Student: The target is acetyl-CoA acetyltransferase from Bacillales.

Target sequence: MGIQAGMQQRVLYQADNQYVQNLKSVRHHLHNVCRQHVNQLVQVQTMDGQIVTGRILGCDRGLFYLGVQQHGGQRAFFGSSDEAILTLVLYELLVITLLYT

Starting nanobody sequence: QVQLVESGGGMVQPGGSLRLSCAASGFTFSDYIMAWVRRAPGKGPEWVSTIIPNLGITYYADSVKGRFTISRDNAKNTLYLQMNSLKPEDTALYYCARGERYIVRPRGVDYEYWGQGTQVTVSS

Structure prediction before any mutation:
């Protein structure tokens, strides 16, 4: 719905300016992490307690893309036809840990 | 309501080109992984190509790599498939498909929503 002539509107919520700047800073930082570590194996922990292992594919605005093996992760083949793409909400990420194999 | 409407199919001679379009509505197009899947006469679905939004990451079936190019225009909510050097084995009903929000097997056929398809026929 767009705003039209004669329509009344009322702001129901407006984020604090400092909160917005903090989110933009976090987004910028996580985008840099994505660019610096593309295709590297990481473990990601989210606010909901998800713990996921996969390769970083990248970040796009508020989304984080991770390449994962879908069947239990016992042997991970990245770049294989069995790879799945997991889309996470960037702001729900708590920890991204670089893994060495 | 999610809607995917394919167009641009037709009859073409071997070696020819076609550009398929898929108009999307009912969802935030720029947030979703999109794909083209095809079904040849008497055959099951065959994955063709997949594109991740805004990352420049694309995937192609070996049978079409080098000949087909998937692209998207998020401002127009449209997915495209440029098909060059067409062969008789490319004859199929081509579907636009949308992935689930959280997890997608890019090289699979388990996409959540599908269009009605547009027919491509390659024959002498």
């Amino acid at each position: 719905m767009g705003i039209q002539a004669g329509m009344q509107q009322r702001v129901l919520y407006q984020a604090d300016n400092q909160y917005v700047q903090n989110l933009k800073s976090v987004r910028h930082h996580l985008h840099n992490v994505c660019r610096q570590h593309v295709n590297q194996l990481v473990q990601v922990q989210t606010m909901d307690g998800q713990i996921v292992t996969g390769r970083i594919l990248g970040c796009d605005r508020g989304l984080f893309y991770l390449g994962v093996q879908q069947h239990g992760g016992q042997r991970a083949f990245f770049g294989s036809s069995d790879e799945a793409i997991l889309t996470l909400v960037l702001y729900e990420l708590l920890v991204i840990t670089l893994l060495y194999t | 309501q999610v809607q995917l409407v394919e167009s641009g199919g037709g009859m073409v001679q071997p070696g020819g080109s076609l550009r398929l379009s898929c108009a999307a509505s009912g969802f935030t197009f720029s947030d979703y992984i999109m794909a083209w899947v095809r079904r040849a006469p008497g055959k099951g679905p065959e994955w063709v190509s997949t594109i991740i939004p805004n990352l420049g990451i694309t995937y192609y079936a070996d049978s079409v790599k080098g000949r087909f190019t998937i692209s998207r225009d998020n401002a127009k909510n449209t997915l495209y498939l440029q098909m060059n050097s067409l062969k008789p084995e490319d004859t199929a009903l081509y579907y636009c498909a949308r992935g689930e929000r959280y997890i997608v097997r890019p090289r699979g056929v388990d996409y959540e929503y599908w269009g009605q398809g547009t027919q491509v026929t390659v024959s002498s």

Tutor: All structures and binding outcomes here are computed, with no experiment behind them.

Student: Relative to the starting nanobody, is the Arg101→Leu, Arg105→Asn mutant a tighter or a looser binder?

Tutor: Much looser, by prediction, so the start remains the parent. The binder's Arg105 forms a salt bridge with target Asp82, while its Arg101 only grazes target Thr87. The mutant cannot be placed reliably on the target. Losing the charge pair may contribute, but either substitution could be responsible.

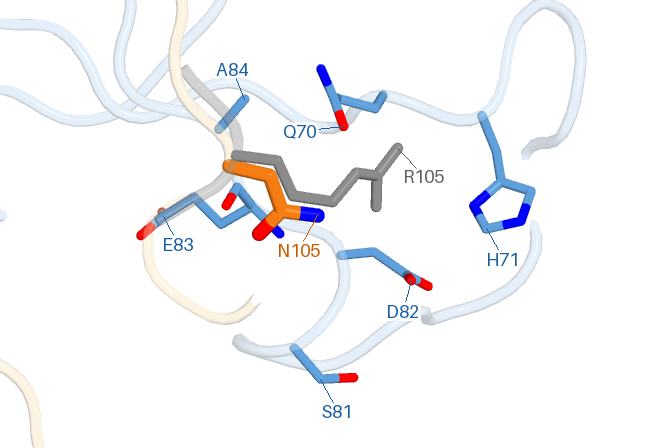
Arg105→Asn, with the old side chain in gray, the new one in orange, and target residues including Gln70, Ser81 and Asp82 in blue. These views use one predicted model apiece and draw its polar contacts as dashes; the text follows the consensus of the predictions, so the two can differ.

Student: Does a mutant with Pro53→Ala and Ile103→Leu bind better or worse than the parent?

Tutor: Better; predicted binding improves, and it becomes the parent. Ala53 keeps proline's contact with target Tyr65 and adds target Asp60, although the binder's Asn54 loses its hydrogen bond and packing there. Leu103 lies against target Ala84 and Leu86, as isoleucine does. A less constrained loop or a better hydrophobic fit might help, but the two effects cannot be separated.

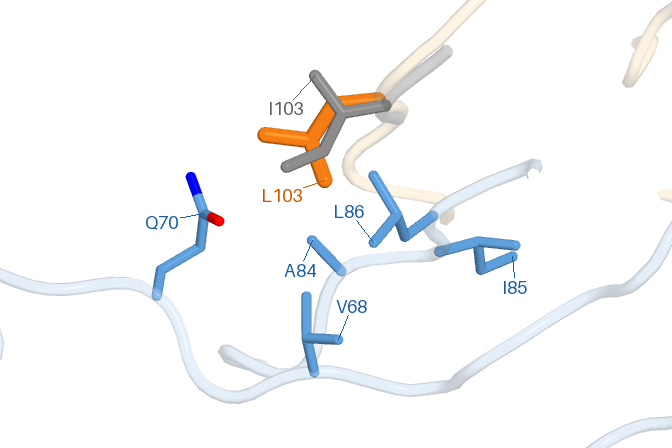
Ile103→Leu beside target Ala84, Ile85 and Leu86.

Student: Would you keep or drop Ala53→Tyr with Ile57→Met?

Tutor: Drop it; modelled binding suffers badly. Ala53 rests against target Asp60 and Tyr65, whereas tyrosine finds no lasting contact, and the binder's Ile52 loses Tyr65 too. Met57 touches target Leu57 just as isoleucine does. The binder's Asn54 regains its hydrogen bond, so a bulky ring may be rearranging the loop, though methionine could share the blame.

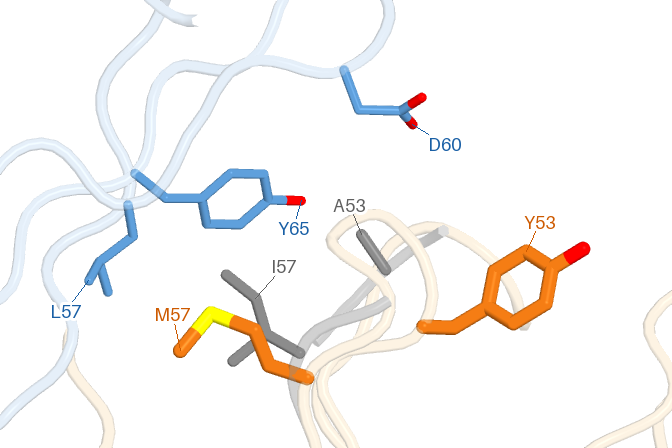
Ala53→Tyr and Ile57→Met with target Leu57, Asp60 and Tyr65.

Student: Should Tyr102→Lys go into the affinity-maturation round?

Tutor: Yes; it is predicted to boost binding, and this mutant is the new parent. Both residues make a backbone-to-backbone hydrogen bond with Thr87, in a target strand. Lysine also packs against target Leu86. Its charge sits at the end of a long hydrocarbon stem, which plausibly suits that nonpolar neighbour.

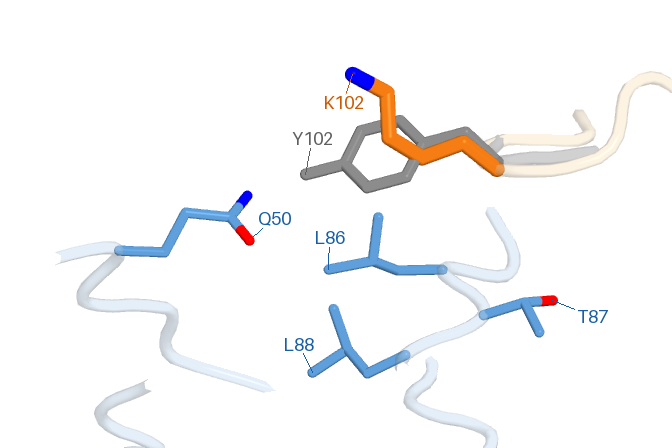
Tyr102→Lys near target Gln50, Leu86 and Thr87.

Student: Is the Leu103→Phe, Arg105→Gln mutant tighter or looser than this parent?

Tutor: Neither; computed affinity is about level, so the parent stays. Phe103 retains target Ala84 but loses Leu86. In this parent, the binder's Arg105 leans on target Gln70, and glutamine keeps that contact while adding a hydrogen bond. A loss and a gain may cancel, or both may matter little.

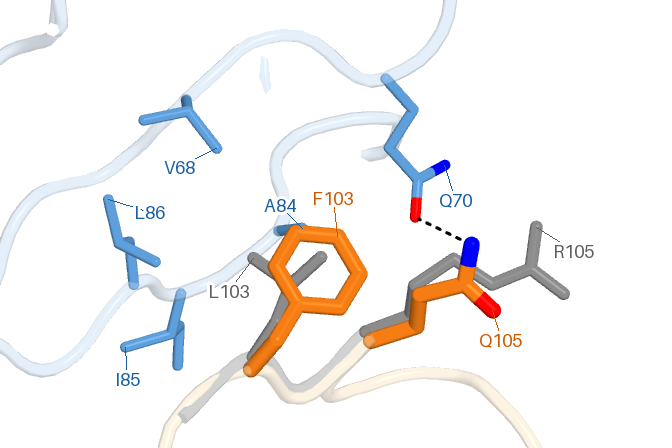
Leu103→Phe and Arg105→Gln with target Gln70, Ala84 and Leu86.

Student: I'm deciding whether to order Ser30→Arg. Does it bind better or worse?

Tutor: About the same in the predictions, and the parent is unchanged. Ser30 hydrogen-bonds to target Arg61. Arginine trades that bonding for a salt bridge with target Asp60 and packing against Arg61, which brings positive charges together. The attraction may be offset by that repulsion and the lost bonding.

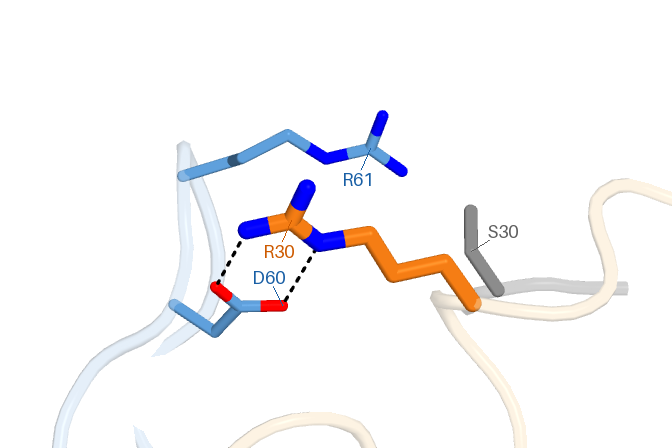
Ser30→Arg beside target Asp60 and Arg61.

Student: Keep or drop Asn54→Tyr with Lys102→Thr?

Tutor: Drop it; expected binding falls steeply. In the parent, Asn54 only brushes target Asp60, while Lys102 meets target Leu86 and bonds to the backbone of Thr87. No dependable bound arrangement emerges for the mutant. Tyrosine might crowd its loop, or branched threonine might fit poorly beside the strand, but neither is examined alone.

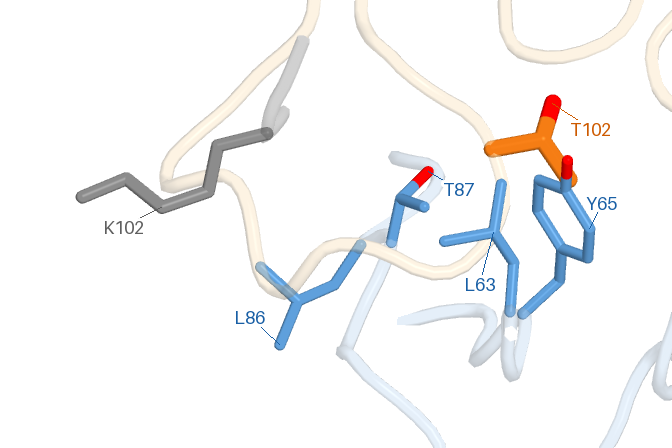
Lys102→Thr, with the mutant laid onto the parent's pose, near target Tyr65, Leu86 and Thr87.

Student: Should Ser30→Arg together with Glu100→His go into maturation?

Tutor: Yes; the pair improves predicted binding and is carried forward. Arg30 again exchanges serine's hydrogen bonding for a salt bridge with target Asp60, while lying against target Arg61. Since that substitution alone is neutral, Glu100→His seems to matter, by itself or in combination. Neither glutamate nor histidine there touches the target steadily, so the contacts leave the gain unexplained.

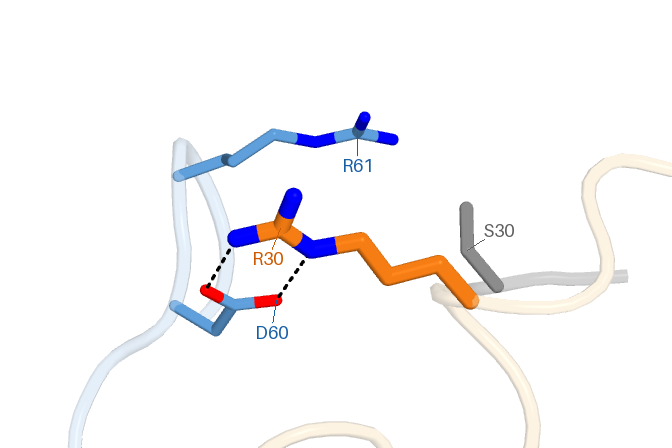
Ser30→Arg in the double mutant, with target Asp60 and Arg61.

Student: Does Leu55→Gln make the binder tighter or looser?

Tutor: Looser, as modelled, so the parent keeps leucine. Leu55 covers target Leu57, Gly58 and Tyr65, a largely nonpolar patch on the strands. Glutamine makes no stable contact. It is similar in size, but its polar amide probably prefers water to that surface.

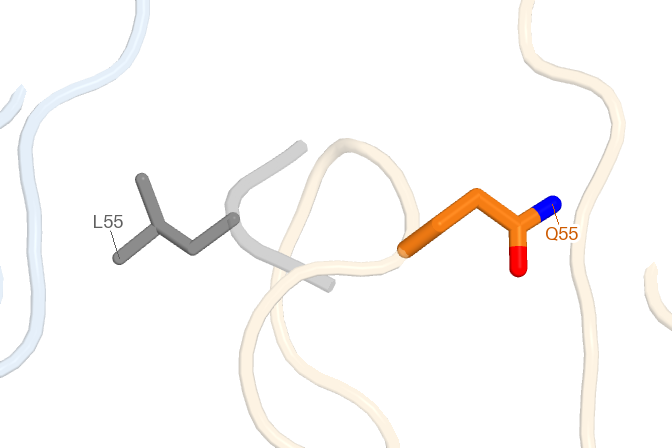
Leu55→Gln, with the parent laid onto the mutant's pose and no target residue near enough to draw.

Student: If I order Leu103→Val, should I expect better or worse binding?

Tutor: Neither; the prediction hardly moves, and leucine stays. The shorter valine keeps target Leu86 but gives up Ala84. Elsewhere, the binder's Lys102 loses Leu86, and its Tyr59 gains a hydrogen bond to target Glu83. Binder position 103 seems to tolerate hydrophobic side chains of several sizes.

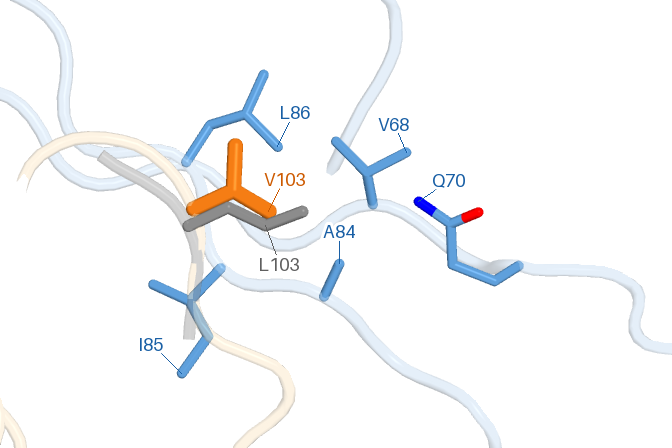
Leu103→Val near target Val68, Ala84 and Leu86.

Student: Would you keep Leu103→Pro?

Tutor: Drop it; predicted binding suffers greatly. Leucine sits against target Ala84 and Leu86, while the proline mutant has no trustworthy placement. The flanking binder residues, Lys102 and Val104, pair their backbones with target Thr87 and Ile85. Proline's ring restricts the backbone and probably disrupts that strand-like pairing, which would explain why valine is tolerated and proline is not.

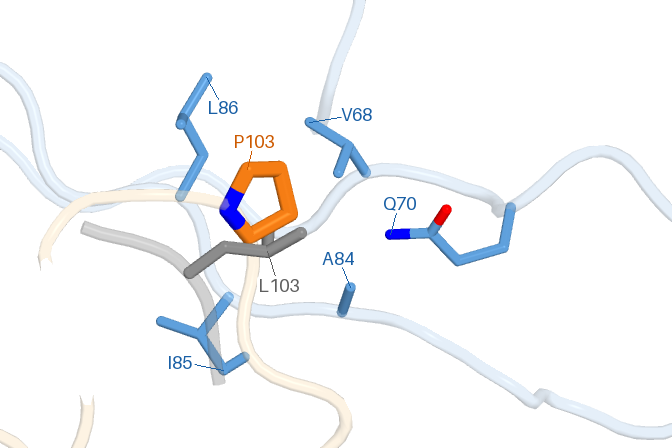
Leu103→Pro alongside target Ala84, Ile85 and Leu86.

Student: Does Leu55→Asp with Tyr59→Phe belong in the maturation round?

Tutor: No; it is expected to undermine binding. Aspartate loses leucine's hold on target Leu57, Gly58 and Tyr65, and the binder's Ala53 shifts from target Tyr65 to Asp60. Phe59 preserves tyrosine's contact with target Ile85. A negative charge on a nonpolar patch near Asp60 is the likelier culprit, though the pair doesn't prove it.

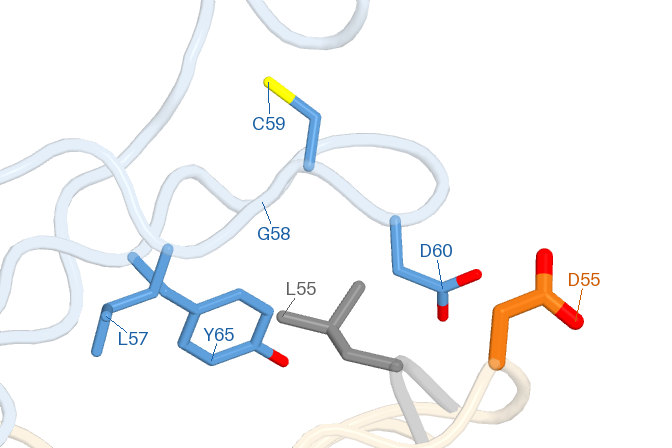
Leu55→Asp with target Leu57, Gly58, Asp60 and Tyr65.

Student: Is Arg30→Gly with Asn54→Ser tighter or looser?

Tutor: Looser, the predictions say, so the parent stands. Glycine gives up the salt bridge to target Asp60 and scarcely reaches Arg61. In this parent, Asn54 both packs against Asp60 and hydrogen-bonds to it; serine makes only a backbone hydrogen bond. Both substitutions thin the contacts around the same aspartate, and either may be costly.

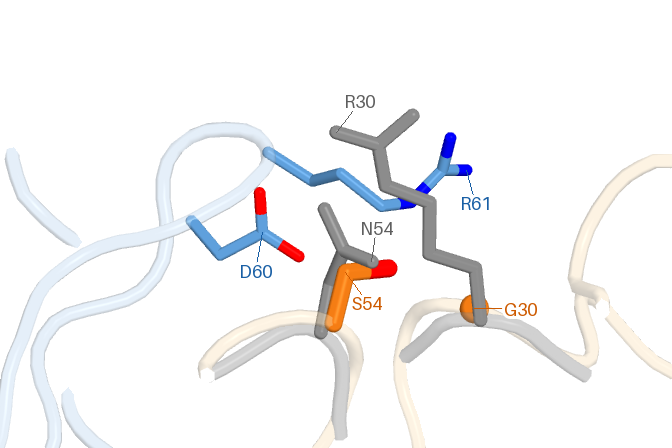
Arg30→Gly and Asn54→Ser beside target Asp60 and Arg61.

Student: I'm considering Arg30→Trp with Leu55→Thr. Better or worse?

Tutor: Worse; computed binding drops, and neither is retained. Trp30 still lies against target Arg61 but cannot form a salt bridge with Asp60. Thr55 keeps target Tyr65 while losing Leu57 and Gly58. Being smaller and more polar, threonine presumably covers the patch less well, though the missing charge may also count.

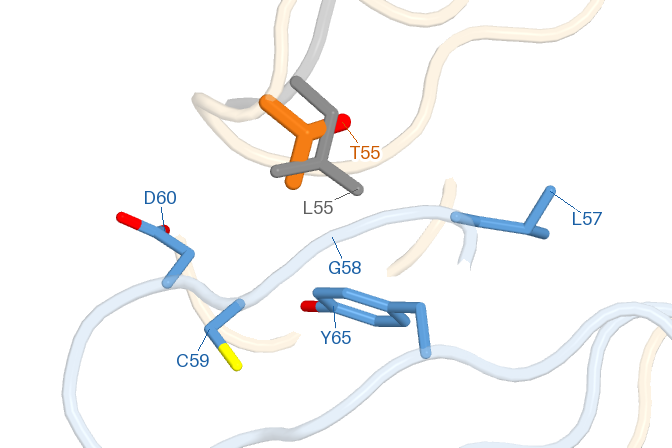
Leu55→Thr near target Leu57, Gly58 and Tyr65.

Student: Would you keep or drop Asn54→Val with Tyr59→Ser?

Tutor: Drop it; modelled binding is far weaker. Val54 still touches target Asp60 but lacks asparagine's hydrogen bond. Ser59 loses the contact that tyrosine makes with target Ile85. A polar bond and a hydrophobic contact vanish together, so their shares of the loss are unknown.

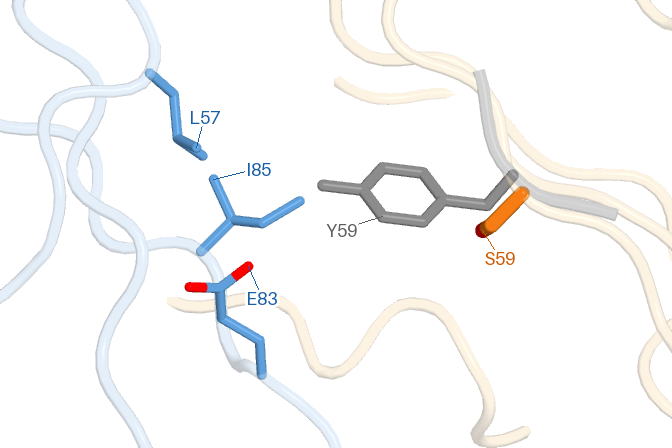
Tyr59→Ser with target Leu57, Glu83 and Ile85.

Student: Should Arg30→Tyr with Leu55→Trp go into maturation?

Tutor: No; it is predicted to undermine binding severely. Tyr30 retains contact with target Arg61 but loses the bridge to Asp60. Trp55 never settles on leucine's patch, and the binder's Ala53 loses target Tyr65. Tryptophan may be too large despite being hydrophobic, although its effect isn't isolated.

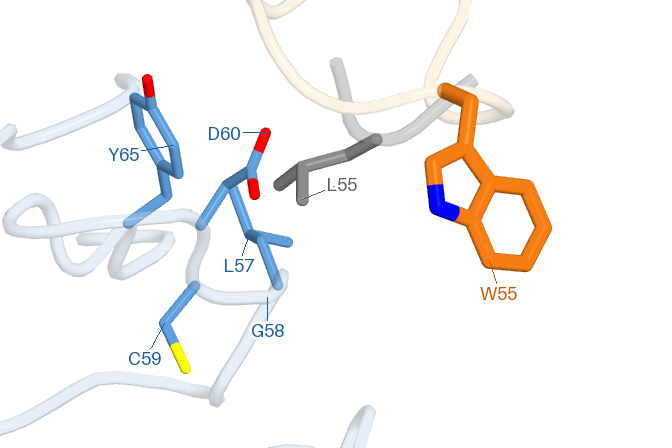
Leu55→Trp with target Leu57, Gly58 and Tyr65.

Student: Which design ranks highest overall?

Tutor: The one carrying Ser30→Arg, Pro53→Ala, Glu100→His, Tyr102→Lys and Ile103→Leu. It is predicted to bind far better than the start, with a confidently modelled interface.

Its sequence: QVQLVESGGGMVQPGGSLRLSCAASGFTFRDYIMAWVRRAPGKGPEWVSTIIANLGITYYADSVKGRFTISRDNAKNTLYLQMNSLKPEDTALYYCARGHRKLVRPRGVDYEYWGQGTQVTVSS

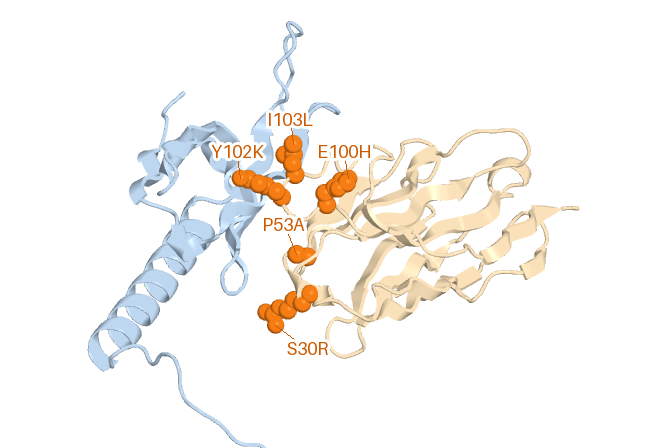
The final complex, with the target in pale blue, the binder in pale orange and side chains that differ from the start as orange spheres.

Student: What does this target want from a binder?

Tutor: The predictions favor a CDR3 loop that pairs with the target strand at Ile85 and Thr87 through the backbones of binder residues 102 and 104. Lysine is preferred to tyrosine at 102, and 103 suits a hydrophobic side chain such as leucine or valine.

In CDR2, they favor a medium-sized nonpolar residue, Leu55, over target Leu57, Gly58 and Tyr65. Less certainly, since the evidence comes from paired substitutions, they favor a small residue at binder position 53, a hydrogen-bonding Asn54 beside target Asp60, and an aromatic ring at 59 against target Ile85. In CDR1, Arg30 and Asp31 complement the charges of target Asp60 and Arg61, though Arg30 comes out ahead of serine only alongside the binder's His100.

The predictions argue against proline at binder position 103, polar or charged residues at 55, and replacing Arg101 and Arg105 together with leucine and asparagine. Bulky rings at 53 to 55 are probably best avoided too.